# A nanobody interface on an Actinomycetes DUF58 protein

## The starting complex

The starting design was a 117-residue nanobody directed at a DUF58 domain-containing protein from Actinomycetes, of which this sequence may be one domain.

Target: MGLPERMTVRELIRLRVREEVDRHNARPGSRFHGLVRPDGAERQPNGYRLREPRRLDWERQAEIAERASAADGFFVLAGDRQAEELDEVVDLTTDPDLVFIRLVALAGG

Starting nanobody: QVQLQESGGGLVQAGGSLRLSCKASGITSSSYVMTWYRQAPGKERELVALIISNGSTKTVDSVKGRFTISRDNVQNTVYLEMNNLKPEDTAVYYCNAMNKRTREQYWGQGTQVTVSS

All structures and outcomes here were predicted by computation, and none was checked by experiment. Numbering runs sequentially along each chain, without an antibody scheme.

The nanobody's framework lay along the target's Arg102 to Ala105 stretch, where binder Arg45 and Leu47 made backbone hydrogen bonds. Binder Glu44 formed a salt bridge with target Arg43. CDR1 and CDR2 covered a hydrophobic strand surface of Phe75, Leu77 and Ile101, with CDR2 extending to the Asp80 loop, while CDR3 reached Asp97.

Each mutant was compared with the template, meaning the best design up to that point. Replacements were always in the binder, and the residues they are described as touching belong to the target.

## The strand surface and its flanking loops

The first mutant changed lysine 58 to glycine and arginine 103 to leucine. CDR2's Lys58 had rested against Phe75 and Gln82, and CDR3's Arg103 had sat near the like-charged Arg16. Computed binding went down sharply, and the complex could not be placed reliably. Any relief from repulsion may have been outweighed by losing the long side chain at 58.

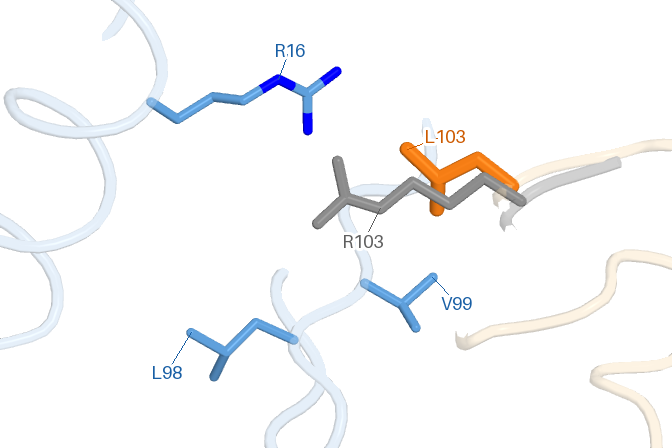
Arginine 103 to leucine, laid onto the template's pose near Arg16, Leu98 and Val99, with the old side chain gray, the new one orange and target residues blue. Here and below, any dashes link polar atoms that lie close in one sampled model; the text goes by what most predictions agree on, which may be fewer bonds.

Lysine 58 to glycine was then paired with valine 33 to isoleucine, at a CDR1 position touching Leu77 and Ile101. Predicted affinity fell, again with an uncertain pose. The shared glycine was the likelier cause, since it left nothing to cover Phe75 from that position.

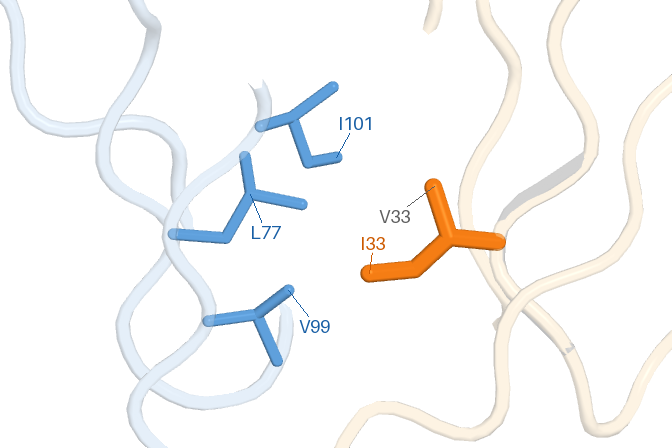
Valine 33 to isoleucine, laid onto the template's pose beside Leu77, Val99 and Ile101.

Next came serine 53 to arginine in CDR2 and lysine 100 to phenylalanine in CDR3. Ser53 had no consistent partner, whereas Lys100 lay against Asp97. The modelled interface deteriorated, leaving no dependable geometry. A phenyl ring may have suited that acidic neighborhood poorly, though the arginine could also have contributed.

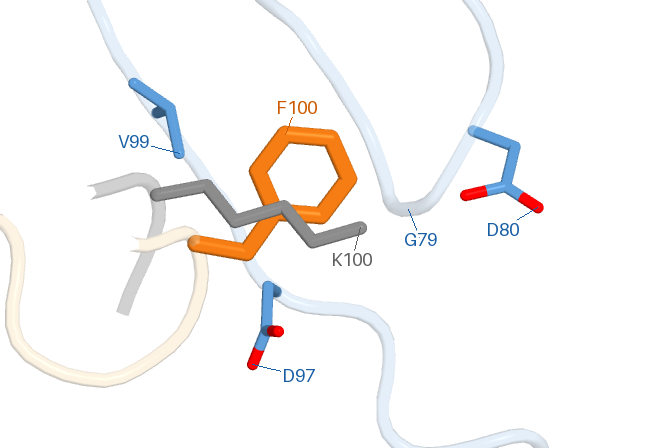
Lysine 100 to phenylalanine near Gly79, Asp80, Asp97 and Val99.

A CDR2 mutant combined asparagine 54 to aspartate, serine 56 to alanine and lysine 58 to glutamate. Asn54 had hydrogen-bonded to the backbone of Asp80, Ser56 had grazed that residue, and Lys58 had met Phe75 and Gln82. Predicted affinity fell steeply, and no clear pose emerged. Adding negative charge beside Asp80 probably brought repulsion.

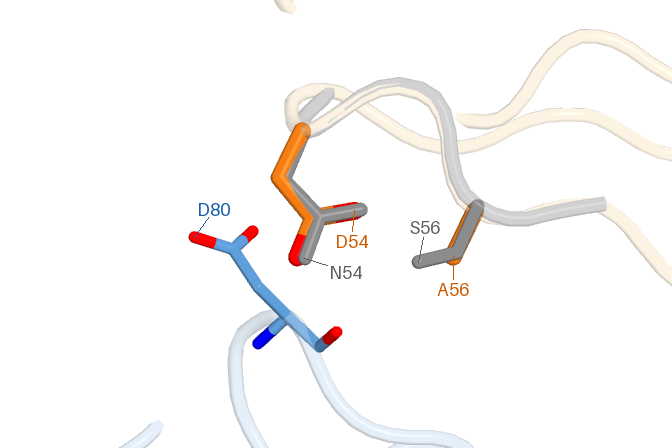
Asparagine 54 to aspartate and serine 56 to alanine, laid onto the template's pose at Asp80.

Valine 33 to isoleucine returned alongside arginine 103 to histidine, altering the contact with Leu77 and Ile101 and the charge near Arg16. Computed binding went up, and this mutant became the template. Ile33 added Val99 to its partners, while His103 touched Val99 and hydrogen-bonded to the backbone of Leu98. Fuller packing and reduced repulsion were both plausible explanations, and their shares could not be separated.

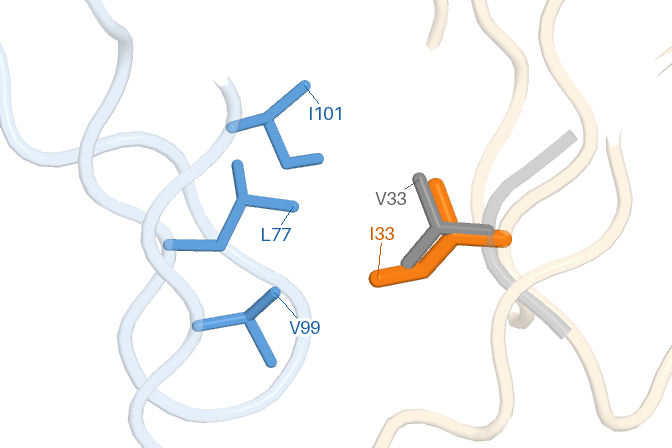
Valine 33 to isoleucine among Leu77, Val99 and Ile101.

## The surface between Asp80 and Asp97

In the new template, Ser53 brushed Asp80, and Lys100 formed a salt bridge with Asp80 while lying against Asp97. Serine 53 to glycine with lysine 100 to arginine left predicted affinity essentially unchanged, so neither was kept. Arg100 preserved the salt bridge and bonded to the backbone of Gly79, while Gly53 made no lasting contact. One positive side chain apparently stood in for the other.

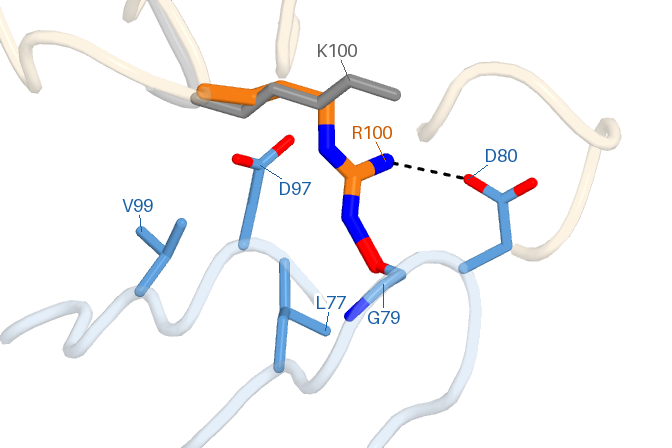
Lysine 100 to arginine with Gly79, Asp80 and Asp97.

Another mutant carried isoleucine 33 to tryptophan, asparagine 54 to aspartate and arginine 101 to lysine. Ile33 had nestled among Leu77, Val99 and Ile101, Asn54 had bonded to Asp80's backbone, and CDR3's Arg101 had skimmed Asp97. The modelled interface deteriorated badly and its arrangement became uncertain. Tryptophan may have crowded the strands, and aspartate again introduced a like charge near Asp80.

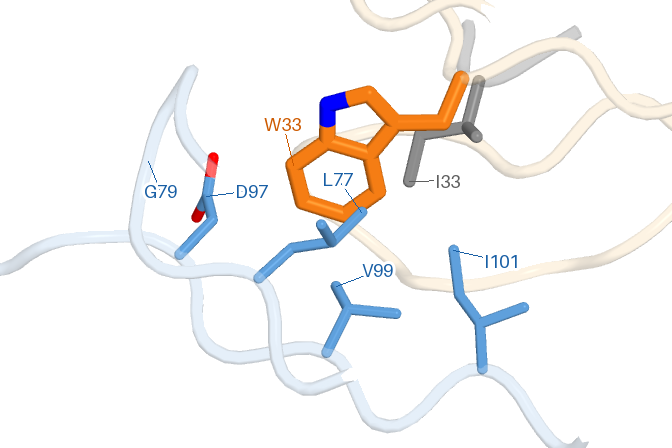
Isoleucine 33 to tryptophan beside Leu77, Val99 and Ile101.

Isoleucine 52 to tyrosine, at a CDR2 position resting on Asp80, was combined with lysine 100 to leucine, at the salt bridge to the same residue. Computed binding went far down, without a trustworthy pose. Leucine offered the nearby aspartates neither charge nor hydrogen bonding, a possible cause that left tyrosine's own effect unknown.

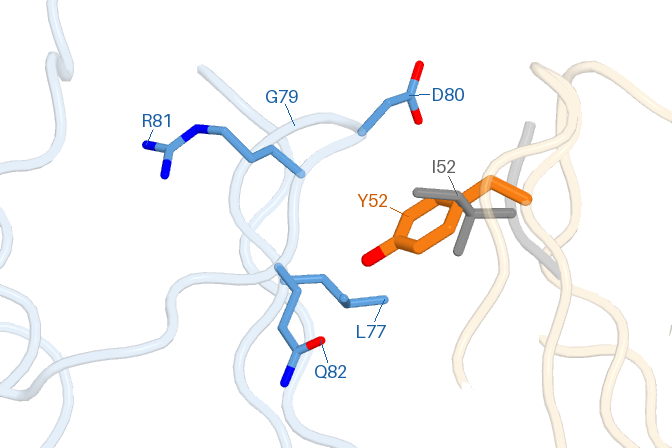
Isoleucine 52 to tyrosine, laid onto the template's pose near Leu77, Asp80 and Arg81.

The following replacements were serine 53 to threonine, lysine 100 to alanine and arginine 101 to glutamate. The old residues had all touched Asp80 or Asp97, though Ser53 and Arg101 did so only lightly. There was a large fall in predicted affinity, and the binder's position was unresolved. Stripping positive charge from CDR3 while adding a carboxylate probably mismatched this acidic surface.

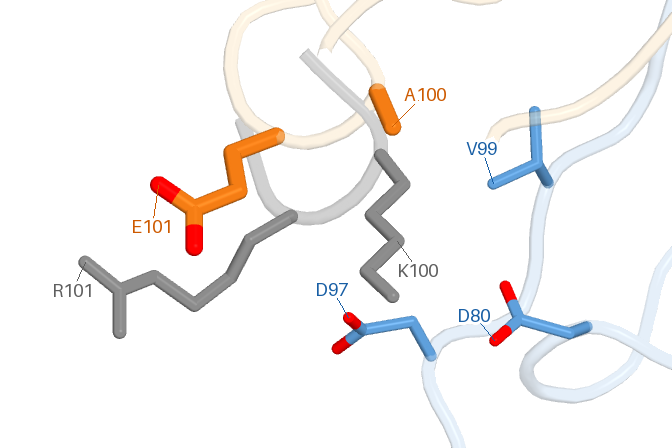
Arginine 101 to glutamate and lysine 100 to alanine near Asp80, Asp97 and Val99.

Serine 53 to arginine reappeared with serine 56 to asparagine and methionine 98 to phenylalanine. Ser53 had grazed Asp80, Ser56 had no regular partner, and CDR3's Met98 had just reached Val99. The modelled interface deteriorated severely, yielding no reliable structure. Such light contacts did not explain the result, although the added bulk may have been hard to accommodate.

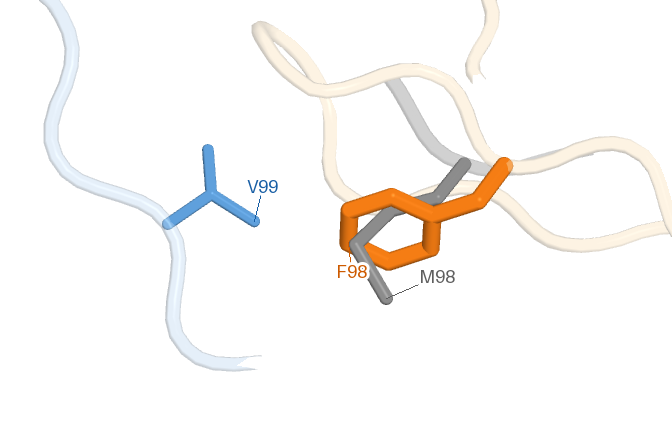
Methionine 98 to phenylalanine beside Val99.

## The Phe75 patch and its surroundings

Leucine 50 to phenylalanine changed a CDR2 residue lying against Phe75, and was accompanied by serine 56 to asparagine at a position without a consistent contact. Computed binding held about level, and the template stayed. Phe50 reached Leu77 and Ile101 as well as Phe75, while Asn56 remained unengaged. However, Ile33 lost its packing on Ile101 and His103 its packing on Val99, suggesting that contact had merely been redistributed.

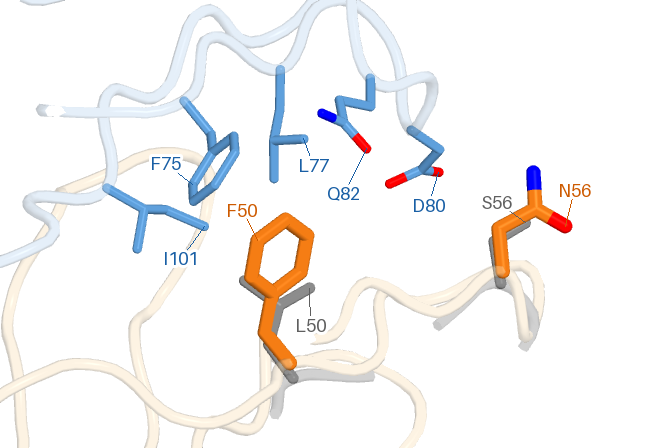
Leucine 50 to phenylalanine and serine 56 to asparagine, with Phe75, Leu77, Asp80 and Ile101.

Lysine 58 to threonine and histidine 103 to leucine altered the contacts with Phe75 and Gln82 on one side, and Leu98 and Val99 on the other. Predicted affinity fell markedly, and the pose was poorly defined. Threonine probably lacked lysine's reach, and leucine's side chain could not reproduce histidine's hydrogen bond.

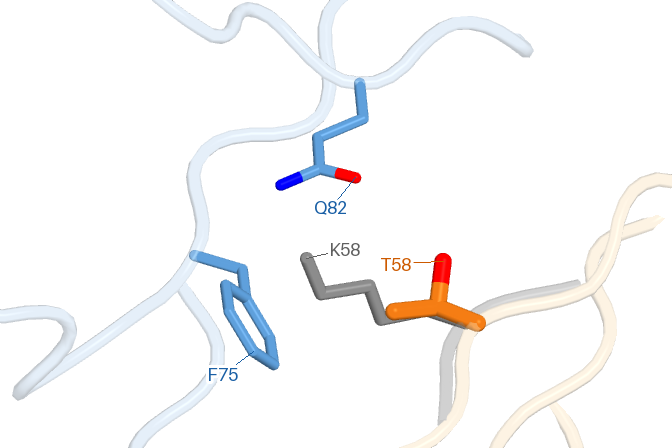
Lysine 58 to threonine, laid onto the template's pose beside Phe75 and Gln82.

The next mutant joined isoleucine 33 to leucine, leucine 50 to aspartate and isoleucine 52 to alanine. Ile33 and Leu50 had covered the hydrophobic strands, and Ile52 had leaned on Asp80. Computed binding went down heavily, with no settled pose. Burying a carboxylate against Phe75 was likely costly, and alanine may have left a gap.

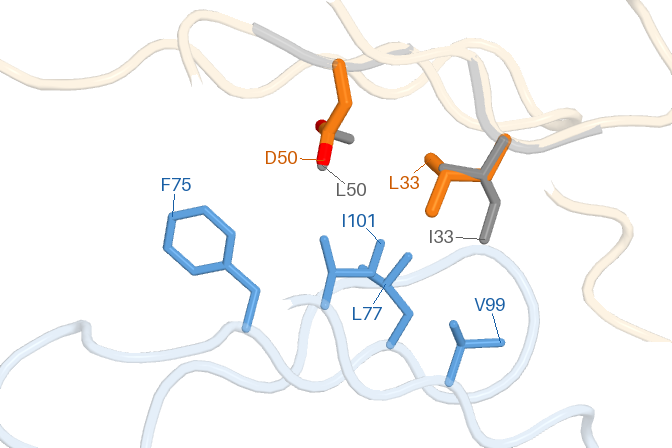
Isoleucine 33 to leucine and leucine 50 to aspartate, laid onto the template's pose over Phe75, Leu77, Val99 and Ile101.

## The Gly79 to Gln82 loop and the CDR3 edge

Isoleucine 52 to tryptophan came with lysine 100 to threonine. Both old residues had engaged Asp80, and the lysine had also touched Asp97. The modelled interface improved, making this the template.

Trp52 spread across Leu77, Asp80 and Arg81 and hydrogen-bonded to the backbone of Gly79. Thr100 gave up the salt bridge but bonded to Asp97 and packed against Val99. Elsewhere, Asn54 switched from Asp80's backbone to its side chain, Lys58 bonded to Gln82, and Arg101 gained a salt bridge with Asp95. Ile33 lost Leu77, and His103 lost Val99. The broad indole and the small, partly polar threonine each seemed to suit their surroundings, but neither was tested alone.

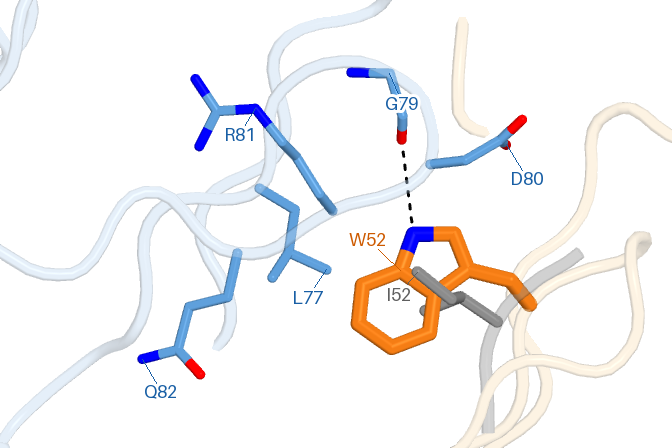
Isoleucine 52 to tryptophan against Leu77, Gly79, Asp80 and Arg81.

Leu50 now only skimmed Ile101, as Ser56 did Asp80. With leucine 50 to isoleucine and serine 56 to tryptophan, predicted affinity fell. Yet Ile50 packed against Ile101, and Trp56 against Leu77 and Gln82. These added contacts did not account for the decline.

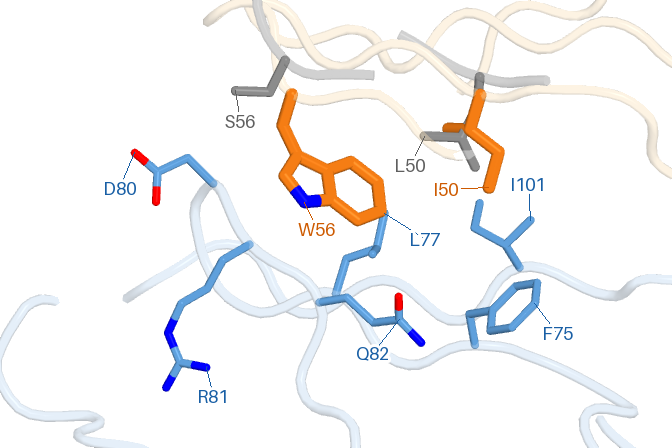
Serine 56 to tryptophan and leucine 50 to isoleucine near Leu77, Gln82 and Ile101.

Leucine 50 to isoleucine was tried again with serine 56 to asparagine and arginine 101 to methionine. Besides the light contacts at 50 and 56, this involved Arg101's salt bridges with Asp95 and Asp97. Computed binding went down sharply, and no placement was convincing. Losing the positive charge was a likely contributor.

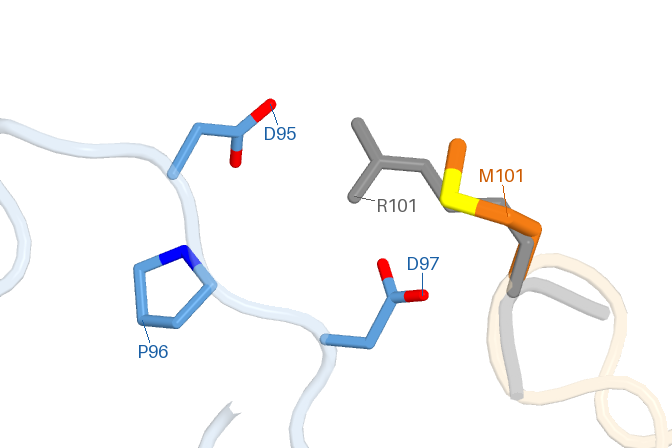
Arginine 101 to methionine, laid onto the template's pose near Asp95, Pro96 and Asp97.

Serine 31 to glutamine and isoleucine 33 to leucine, both in CDR1, accompanied asparagine 54 to serine. Ser31 had no steady partner, Ile33 had rested on Val99, and Asn54 had bonded to Asp80. Predicted affinity rose, and all three replacements entered the template.

Gln31 stayed unengaged, and Leu33 only brushed Leu77 and Ile101. Ser54 kept the hydrogen bond to Asp80, and Ser56 now bonded to and packed against it too. The smaller residue at 54 may have let CDR2 settle around the carboxylate, though this was not isolated. Meanwhile, Tyr37 lost its bond to Arg102's backbone, Arg45 its packing on Ala105, and Lys58 its packing on Gln82.

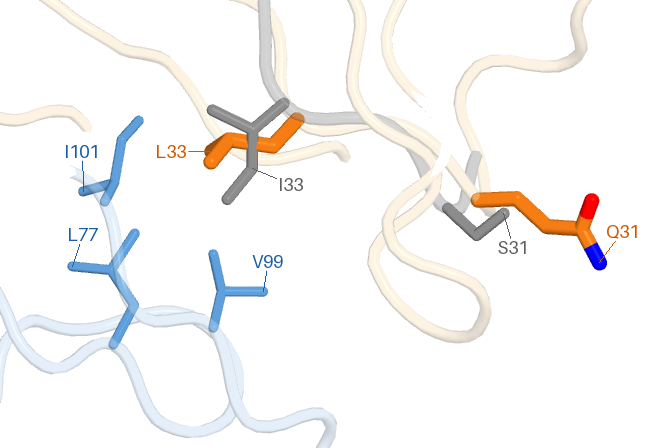
Isoleucine 33 to leucine and serine 31 to glutamine, with Leu77, Val99 and Ile101.

Serine 54 to alanine and serine 56 to threonine changed both hydroxyl-bearing partners of Asp80. The modelled interface deteriorated. Ala54 made only glancing contact, and Thr56 bonded to Asp80's backbone instead. Leu33 packed more closely on Leu77 and Ile101, and Arg45 regained its packing on Ala105, but these gains apparently did not offset the lost bonds to the carboxylate.

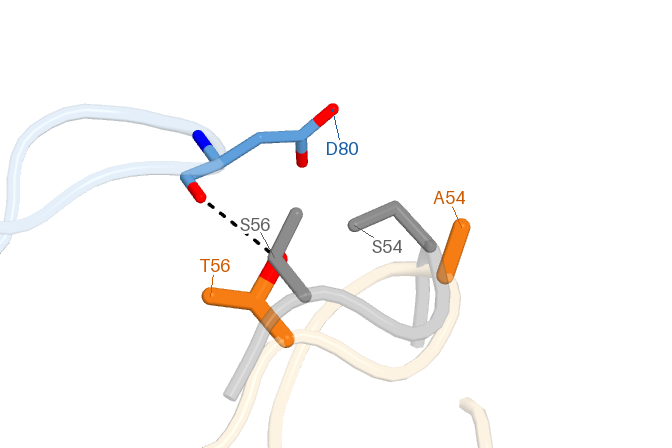
Serine 56 to threonine and serine 54 to alanine at Asp80.

## The resulting complex

The best design was the mutant that introduced Gln31, Leu33 and Ser54, retaining Trp52, Thr100 and His103 from earlier templates. Its predicted affinity stood far above the starting design's, and its interface was modelled with confidence.

Final nanobody: QVQLQESGGGLVQAGGSLRLSCKASGITSSQYLMTWYRQAPGKERELVALIWSSGSTKTVDSVKGRFTISRDNVQNTVYLEMNNLKPEDTAVYYCNAMNTRTHEQYWGQGTQVTVSS

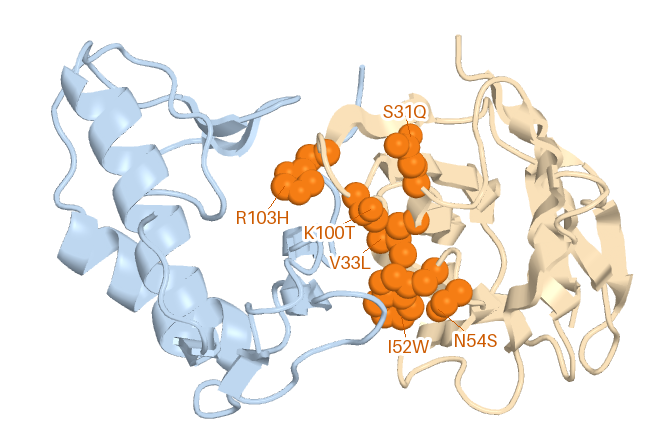
The whole final complex, with the target pale blue, the binder pale orange and side chains that differ from the start as orange spheres.

## What the target favored

The predictions favored a binder anchored by framework Tyr37, Glu44, Arg45, Leu47 and Trp107, which held the target's Leu103 to Ala107 stretch and Arg43. These positions were never varied. Over the hydrophobic strands, moderate nonpolar residues were preferred at binder positions 33, 50 and 98, with lysine at 58 reaching Phe75 and Gln82.

The target's Asp80 loop was best served by tryptophan at 52 and small hydrogen-bond donors, both serines, at 54 and 56. In CDR3, the models favored threonine at 100 and arginine at 101 facing Asp97, and histidine at 103 bonding to Leu98's backbone.

They disfavored acidic residues near Asp80, Asp97 or Phe75, purely nonpolar residues at 100, tryptophan at 33 or 56, and every tested replacement of Lys58 or Arg101. Because all replacements came in groups, these preferences remained inferences from combinations.